Designing a nanobody against a gibberellin regulated protein

The target is a gibberellin regulated protein from flowering plants (Mesangiospermae): MLSEKAKELENPSGPIHKEGGEGSLTIGQCPAACNVRCSATSHKKPCLFYCNYCCNKCLCVPSGTYGHKEECPCYNNWKTQEGGPKCP

The starting nanobody, numbered sequentially along its chain, is: QVQLQESGGGLVQAGGSLRLSCAASGRTGSIDDIGWFRQAPGKEREFVATVDPRTGITVYADFVKGRFTLSRDNAKNMVYLQMNSLKPEDTAVYYCGAWRISYRGGRNDPTVYWGQGTQVTVSS

Predicted structure:
């Protein structure tokens, strides 16, 4: 059985789950991960939409409320028509 | 601006199918994403399916489970939602939505355009 560590802040571990990176989440886990990612913005609704949109493709959300996008290359590399980042 | 007009809604029996259409017009060249949302009475509008028209990457909500297929006709600026195996819980107003994303001050600033919605009612 996976330990309480899999649910702790810095130690989400298990035989199949890796800490961060592509494919580290299931689609069902995206909403919770995005609630964390978007917790600091005043533009919560658009943040949640694009975070979940990107997570549904990439199965990865960067840690924290900003930065760390190198953890999720798929998420980091998705760009808008203007060339800016699509994913928050 | 971008104008969106939905069509194809109606009443259908459970297990049936409908095809929704969304015609986009106006300044469509700046759209970063286009697709479908739905809103049942007393609920928030929820994501159904969208596509990034530049990459063709399509994303579906988990509840779709292969029952709906989003497709496009780029020449006509049309987006379609083929809905199969419909269930009573699919009853909602379906909205076409489009997004243009501007990057300002270190963050994305999306502009969202909505159609008026088309009612889909699935009877048991």
């Amino acid at each position: 059985m996976l330990s309480e560590k899999a649910k702790e802040l810095e130690n989400p571990s298990g035989p199949i789950h890796k800490e961060g990176g592509e494919g580290s989440l299931t689609i069902g886990q995206c909403p919770a991960a995005c609630n964390v990612r978007c917790s600091a913005t005043s533009h919560k609704k658009p943040c949640l939409f694009y975070c979940n949109y990107c997570c549904n493709k990439c199965l990865c959300v960067p840690s924290g409320t900003y930065g760390h996008k190198e953890e999720c290359p798929c998420y980091n590399n998705w760009k808008t028509q203007e060339g800016g980042p699509k994913c928050p | 601006q971008v104008q969106l007009q939905e069509s194809g809604g109606g009443l259908v029996q459970a297990g049936g199918s409908l095809r929704l259409s969304c015609a986009a017009s106006g300044r469509t060249g700046s759209i970063d994403d286009i697709g479908w949302f739905r809103q049942a009475p007393g609920k928030e509008r929820e994501f159904v399916a969208t596509v990034d028209p530049r990459t063709g990457i399509t994303v579906y909500a988990d509840f779709v489970k292969g029952r709906f297929t989003l497709s496009r006709d780029n020449a006509k600026n049309m987006v379609y939602l083929q809905m199969n195996s419909l269930k009573p819980e699919d009853t909602a107003v379906y909205y076409c939505g489009a997004w243009r994303i501007s990057y300002r001050g270190g963050r994305n600033d999306p502009t969202v355009y909505w159609g008026q919605g088309t009612q889909v009612t699935v009877s048991s």

All structures and binding outcomes here are computed predictions, not measurements.

Round 1 tries S30Y/I101T/Y103F, and the predicted grip on the target is about as tight as before. In CDR1, S30 only grazes target Q81, and Y30 finds no lasting partner. In CDR3, T101 keeps the contacts of I101 with target Y50 and T80 but loses K86, while F103 stays against target P85 without the backbone hydrogen bond that Y103 made to E82. Target Y50 also switches its hydrogen bond from binder D33 to W99. The starting design stays in place.

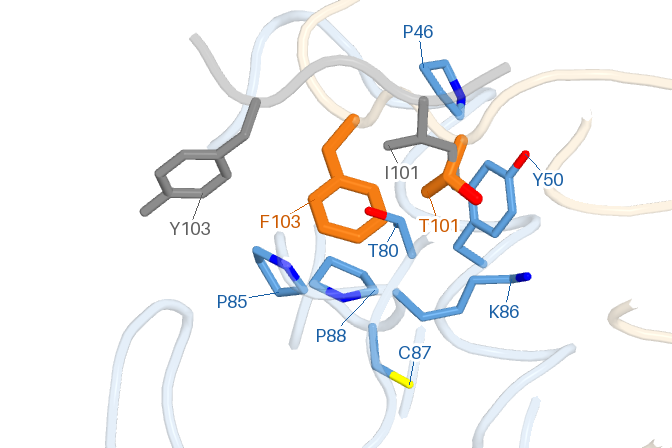
I101T and Y103F near target Y50, T80, P85 and K86, with old side chains in gray, new ones in orange and target residues in blue. These views use one predicted model apiece and draw its polar contacts as dashes; a bond that most other predictions lack is treated as absent in the text.

Round 2 makes R104Q in CDR3, and the binder's predicted hold is essentially unchanged. Neither arginine nor glutamine keeps in touch with the target, which probably explains why removing the charge matters so little. The change is not kept.

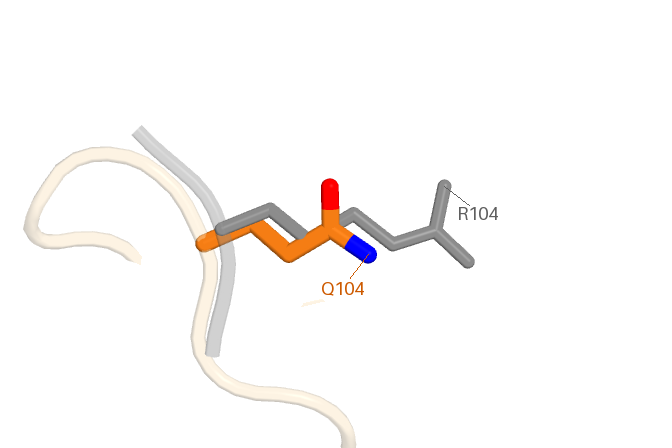
R104Q, with no target residue close enough to draw.

In round 3, the T50S variant is predicted to bind about as well. Binder T50, in CDR2, rests against target Y53. Serine keeps that contact and adds a hydrogen bond to the same tyrosine, but the gain may be offset by losing threonine's methyl group. T50 stays.

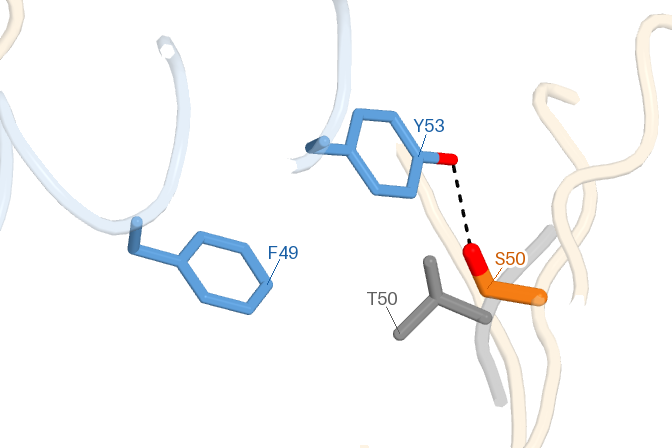
T50S beside target F49 and Y53.

Round 4 tries D33E, and the modelled grip is looser. Binder D33, in CDR1, hydrogen bonds to target Y50 and Y53 and forms a salt bridge with K86. Glutamate has the same charge and is just one carbon longer, yet the model can no longer place the binder reliably. The acid probably has to sit at just the right distance to serve all these partners, and D33 is retained.

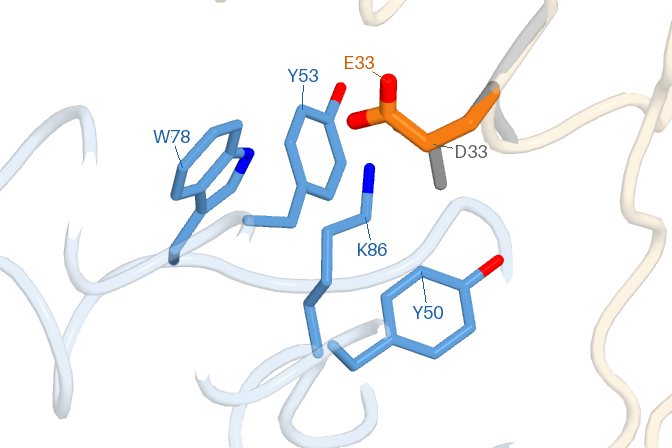
D33E, laid onto the earlier design's pose, with target Y50, Y53, W78 and K86.

With N108H in round 5, the predicted hold stays much the same. Binder N108, in CDR3, hydrogen bonds to the backbone of target P85 and K86. Histidine preserves those bonds and lays its ring against target Y50, K86, C87 and P88, while binder W99 gains a hydrogen bond to Y50. The added contacts bring no clear benefit, so the change is left behind.

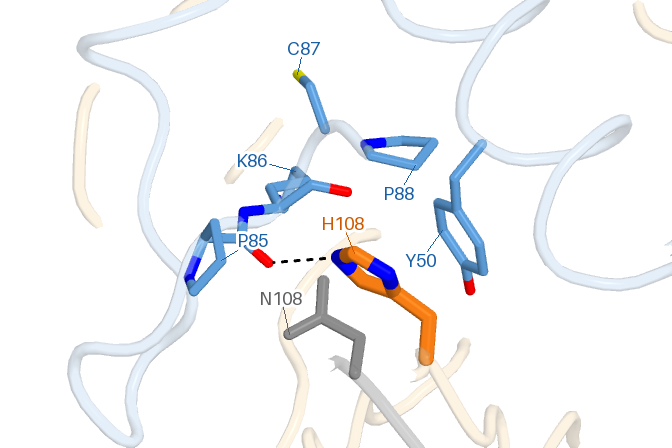
N108H among target Y50, P85, K86, C87 and P88.

Round 6 combines D52Y/W99V/I101W, a variant predicted to bind far worse. D52, in CDR2, had a hydrogen bond to target W78 and a salt bridge with K86. Binder W99 covered target F49 and Y50, and I101 sat among Y50, T80 and K86. The variant has no dependable docked position. Losing the acid, shrinking residue 99 and enlarging residue 101 are all possible causes, and none of the changes is kept.

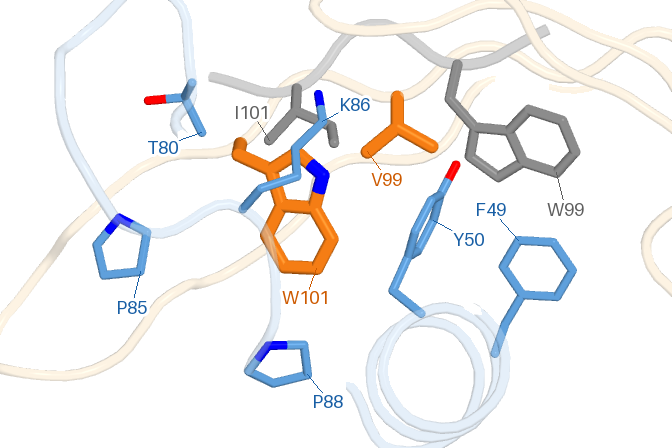
W99V and I101W near target F49, Y50, T80 and K86.

Round 7 brings D32K/I57Q/P110W, and the predicted grip is much looser, with the binder's placement uncertain. D32, in CDR1, had touched target T80 and made backbone-mediated hydrogen bonds with Q81 and K86. Binder I57, in CDR2, lay against target K57 and W78, and P110, in CDR3, against P46 and Y50. A lysine near target K86 could be repelled, but the polar residue at 57 or the bulky one at 110 could also be responsible. The set is dropped.

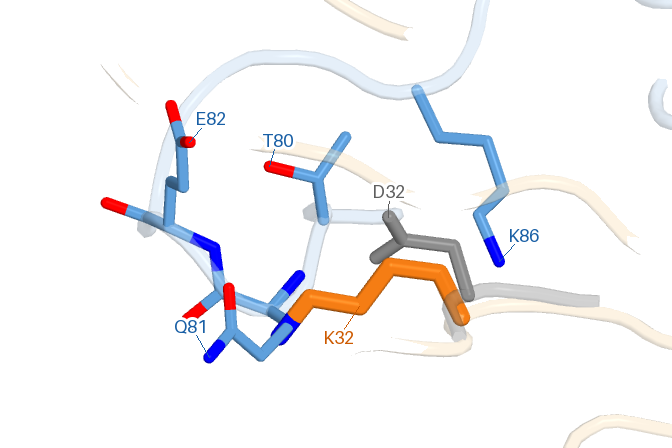
D32K, laid onto the earlier design's pose, with target T80, Q81, E82 and K86.

With R54K in round 8, the computed hold is about the same. This CDR2 position still touches target Q81 but gives up its hydrogen bond to the backbone of T80. Elsewhere, binder D32 and D52 gain contacts with target Q81 and Y53, while W99 slips off F49 and P110 off Y50. The gains and losses appear to balance, and R54 stays.

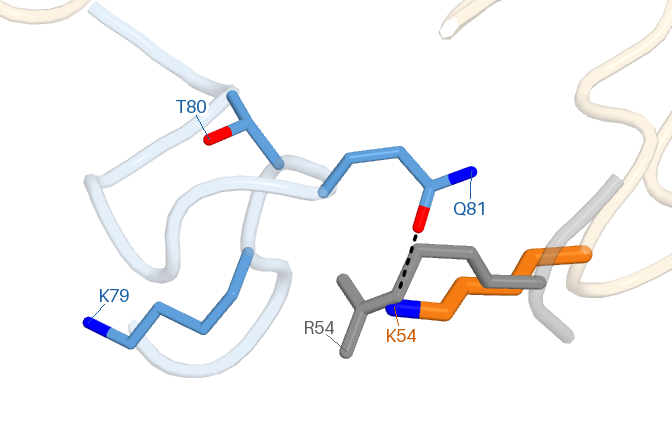
R54K alongside target K79, T80 and Q81.

Round 9 tests I101K, which is predicted to bind worse and yields no trustworthy complex. Isoleucine offered a compact, nonpolar surface to target Y50, T80 and K86. Lysine would bring a long, positively charged chain close to the target's own lysine. Since threonine was tolerated here in round 1, charge or length is a likelier problem than polarity alone. I101 remains.

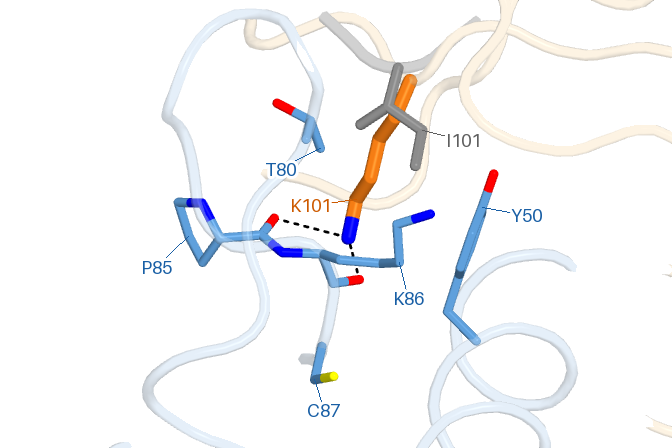
I101K near target Y50, T80, P85 and K86.

Round 10 tries D32L/D33I/Y103D, and the predicted grip is far looser. Leucine and isoleucine cannot supply the side-chain hydrogen bonds or charge that the two aspartates offered around target Y50, Y53, Q81 and K86. Aspartate at binder position 103 also removes the ring that rested on target P85. The model finds no convincing arrangement, so the causes cannot be separated, and the set is discarded.

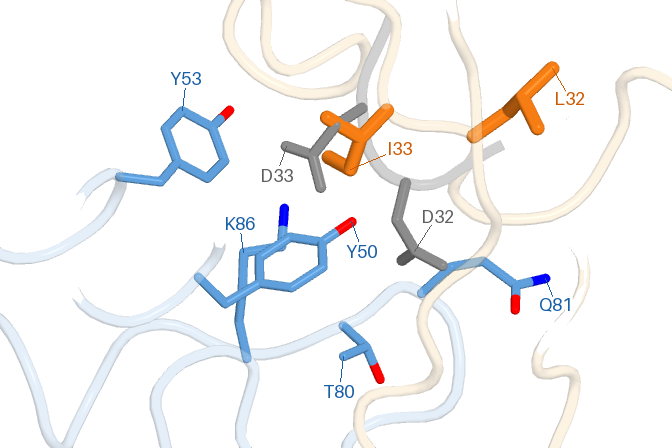
D32L and D33I, laid onto the earlier design's pose, with target Y50, Y53, T80, Q81 and K86.

With D32Y alone in round 11, the predicted hold loosens sharply and the docking again becomes unreliable. This time the effect belongs to a single position. Aspartate fits against target T80, bonds to the backbone of Q81 and uses its own backbone to bond to K86. A large neutral ring may crowd that spot as well as removing a useful acid. The poor results with lysine and leucine are consistent with a need for aspartate, which stays.

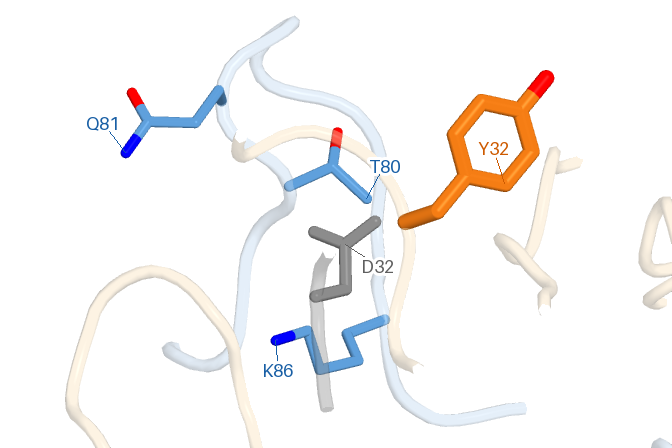
D32Y beside target T80, Q81 and K86.

In round 12, the N108R variant is predicted to bind better. Arginine keeps the hydrogen bonds to the backbone of target P85 and K86 and extends along C87 and P88. Binder D33, R54 and Y103 gain contacts with target Y50, K79 and G84 respectively, while R107 eases away from H43 and P110 from Y50. Histidine also reached C87 and P88 without a benefit, so arginine's flexibility or its charged hydrogen bond donors may be what counts. This becomes the best design so far.

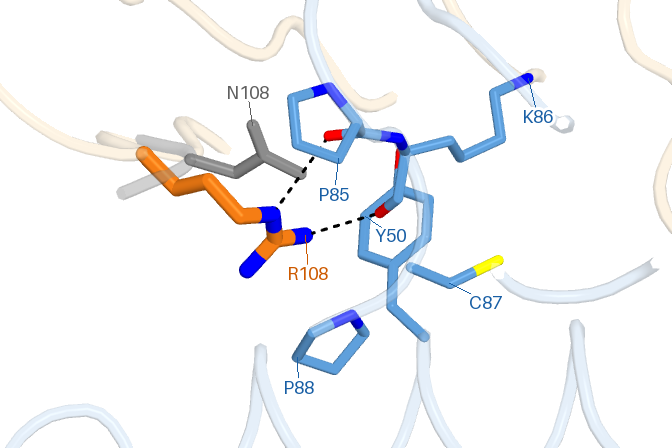
N108R with target Y50, P85, K86, C87 and P88.

Round 13 adds Y103N to that design, and the modelled grip is looser. Tyrosine here spans target T80, E82, G84 and P85 and hydrogen bonds to the backbone of P85. Asparagine bonds to T80 and touches G84 but covers much less of the loop. Binder D33 also loses close packing with target Y50 and K86, and R108 ends up near the like-charged target K69. Given that phenylalanine was tolerated earlier, the ring seems to be the valuable part. Y103 is kept.

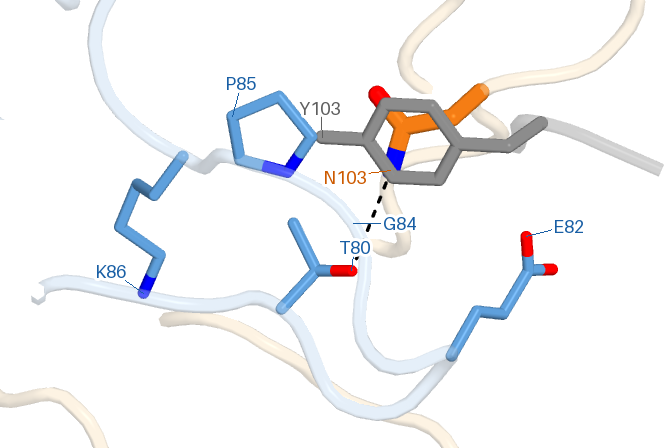
Y103N against target T80, E82, G84 and P85.

With P110E in round 14, the predicted hold tightens. In the best design so far, this CDR3 proline only brushes target P46, whereas glutamate settles against it. No new salt bridge or hydrogen bond appears, so the gain may come from the side chain's reach or from freeing the backbone of proline's constraint. E110 is carried forward with R108.

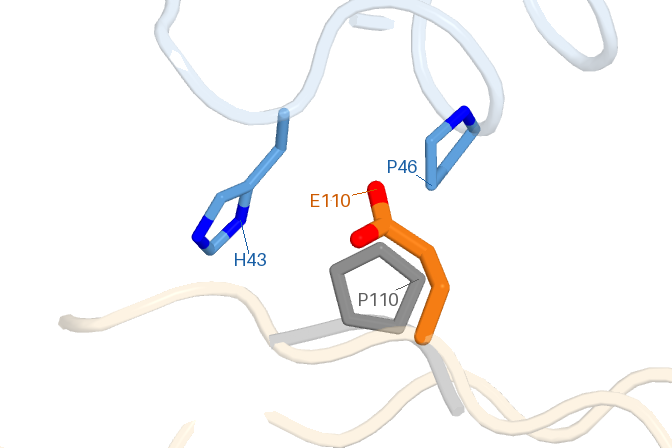
P110E near target H43 and P46.

Round 15 tries V59I/S102Y/E110D, and the variant is predicted to bind far worse. In CDR2, I59 keeps valine's contacts with target Y53 and N56 but loses K57. In CDR3, Y102 merely skims target E82, as serine did, and D110 still meets P46. Binder D33 packs less closely with target K86, while D52 gains a backbone hydrogen bond to Y53. These modest shifts do not explain so large a drop, and none of the changes is adopted.

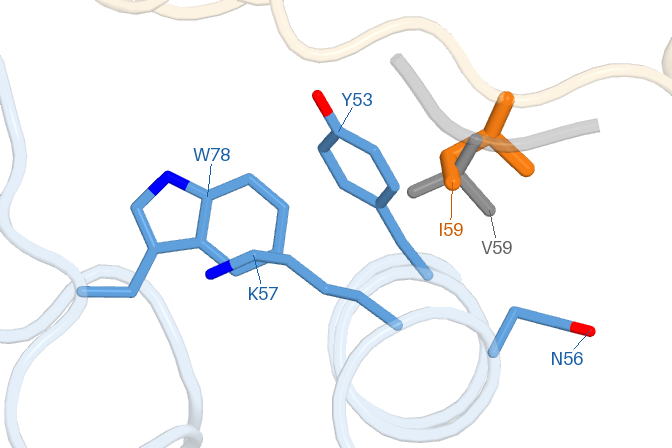
V59I among target Y53, N56, K57 and W78.

Round 16 makes D33I/R54N/I101Y, and the predicted grip is much looser, with no reliable binding position. Isoleucine cannot replace the bonds from binder D33 to target Y50, Y53 and K86. Asparagine is shorter than the arginine that reached the backbone of target K79 and T80, and tyrosine adds bulk between Y50, T80 and K86. Earlier rounds cast suspicion on positions 33 and 101, though neither is isolated here. The best design so far stands.

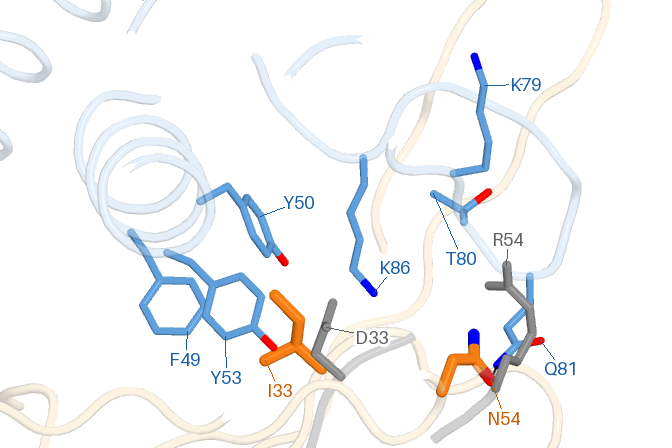
D33I and R54N near target Y50, Y53, K79, T80, Q81 and K86.

With I57L/S102G/R107V in round 17, the predicted hold loosens greatly. Binder L57 still touches target W78 but loses K57, and nearby, binder D52 loses its hydrogen bond and packing with W78 while V59 loses N56. Positions 102 and 107 had only faint contact with target E82 and H43; G102 keeps its light touch and V107 has none that lasts. The losses cluster around CDR2, which points toward I57L, but glycine could also make CDR3 floppier. The set is not kept.

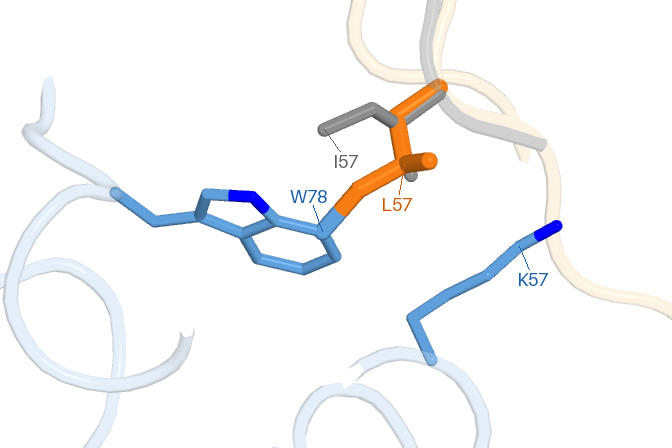
I57L with target K57 and W78, the old binder laid onto the new pose.

In round 18, the G29S variant is predicted to bind about as well. Glycine and serine both make only glancing contact with target Q81, so a small side chain at this edge of CDR1 seems to make little difference. G29 stays.

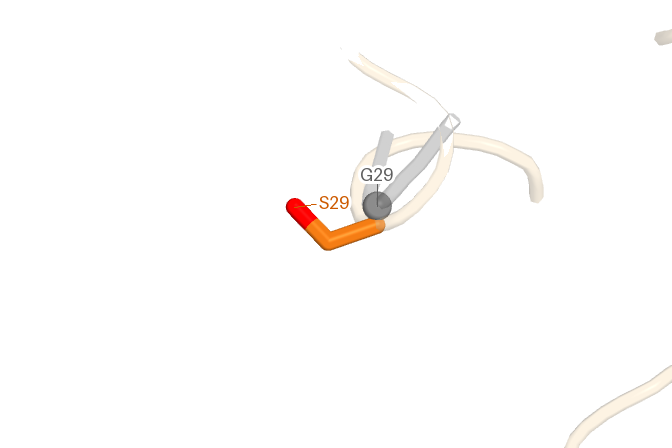
G29S, with no target residue near enough to show.

Round 19 combines V51F/W99L/I101V, and the predicted grip is tighter. In CDR2, F51 hardly meets target Y53, just like the valine it replaces. L99 keeps tryptophan's contacts with target F49 and Y50, and V101 keeps Y50 and T80 while letting go of K86. Binder F47, in the framework, now rests on target Y53 and N56, and binder T50 reaches F49, although D52 packs less against W78 and R54 loses its bond to T80. Smaller CDR3 side chains may let the target's helix sit closer, but F51 could also contribute by reshaping the binder. All three changes are kept.

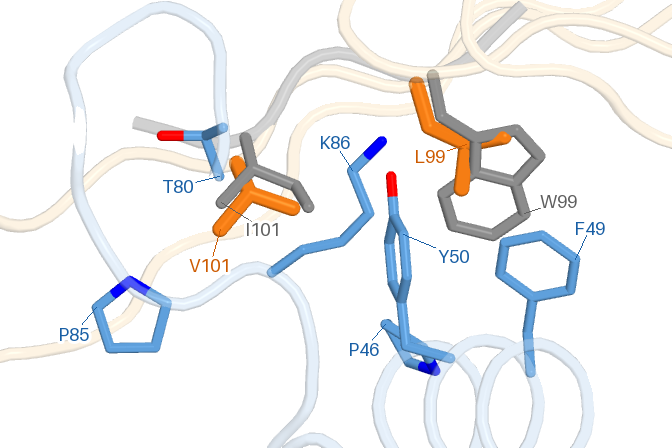
W99L and I101V with target F49, Y50, T80 and K86.

The best design overall carries V51F/W99L/I101V/N108R/P110E. It has a confidently modelled interface and is predicted to bind far better than the starting nanobody.

Its sequence is: QVQLQESGGGLVQAGGSLRLSCAASGRTGSIDDIGWFRQAPGKEREFVATFDPRTGITVYADFVKGRFTLSRDNAKNMVYLQMNSLKPEDTAVYYCGALRVSYRGGRRDETVYWGQGTQVTVSS

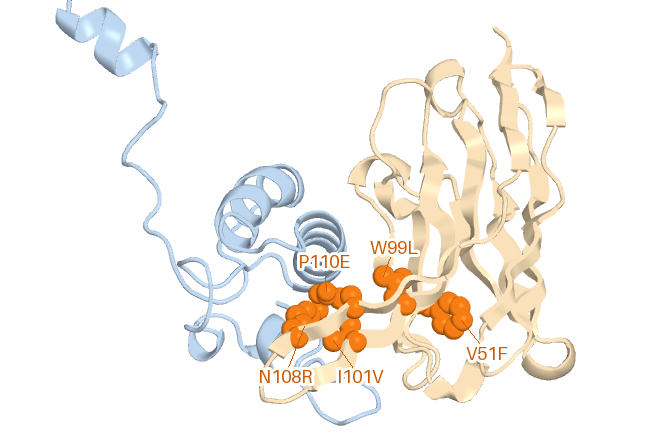
The final complex, with the target in pale blue, the binder in pale orange and the side chains that differ from the start as orange spheres.

The predictions favor a binder that covers both the target's helical face around F49, Y50 and Y53 and its loop from W78 to P88. Binder D33 ties these together by bonding to Y50, Y53 and K86, with D32 and D52 also engaging K86 and the neighboring loop. Short acids suit this region: even glutamate at 33 is disfavored, as is tyrosine at 32. D52 looks worth preserving too, though it was only changed alongside other residues.

Around that polar center, the predictions favor nonpolar surfaces of the right size. Binder F37, F47 and L99 meet the target's aromatic rings, and I57 and V59 cover the patch by target K57 and W78, where even conservative swaps appeared only in much poorer variants. Position 101 seems best with a compact, uncharged residue, avoiding lysine and probably large rings.

Further along CDR3, the predictions favor an aromatic ring at 103 over target G84 and P85, arginine at 108 to bond with the backbone of P85 and K86, and glutamate at 110 against P46. The changes tried at outlying positions 29, 30 and 104 offer little, and an extra contact or hydrogen bond is not by itself enough to improve predicted binding.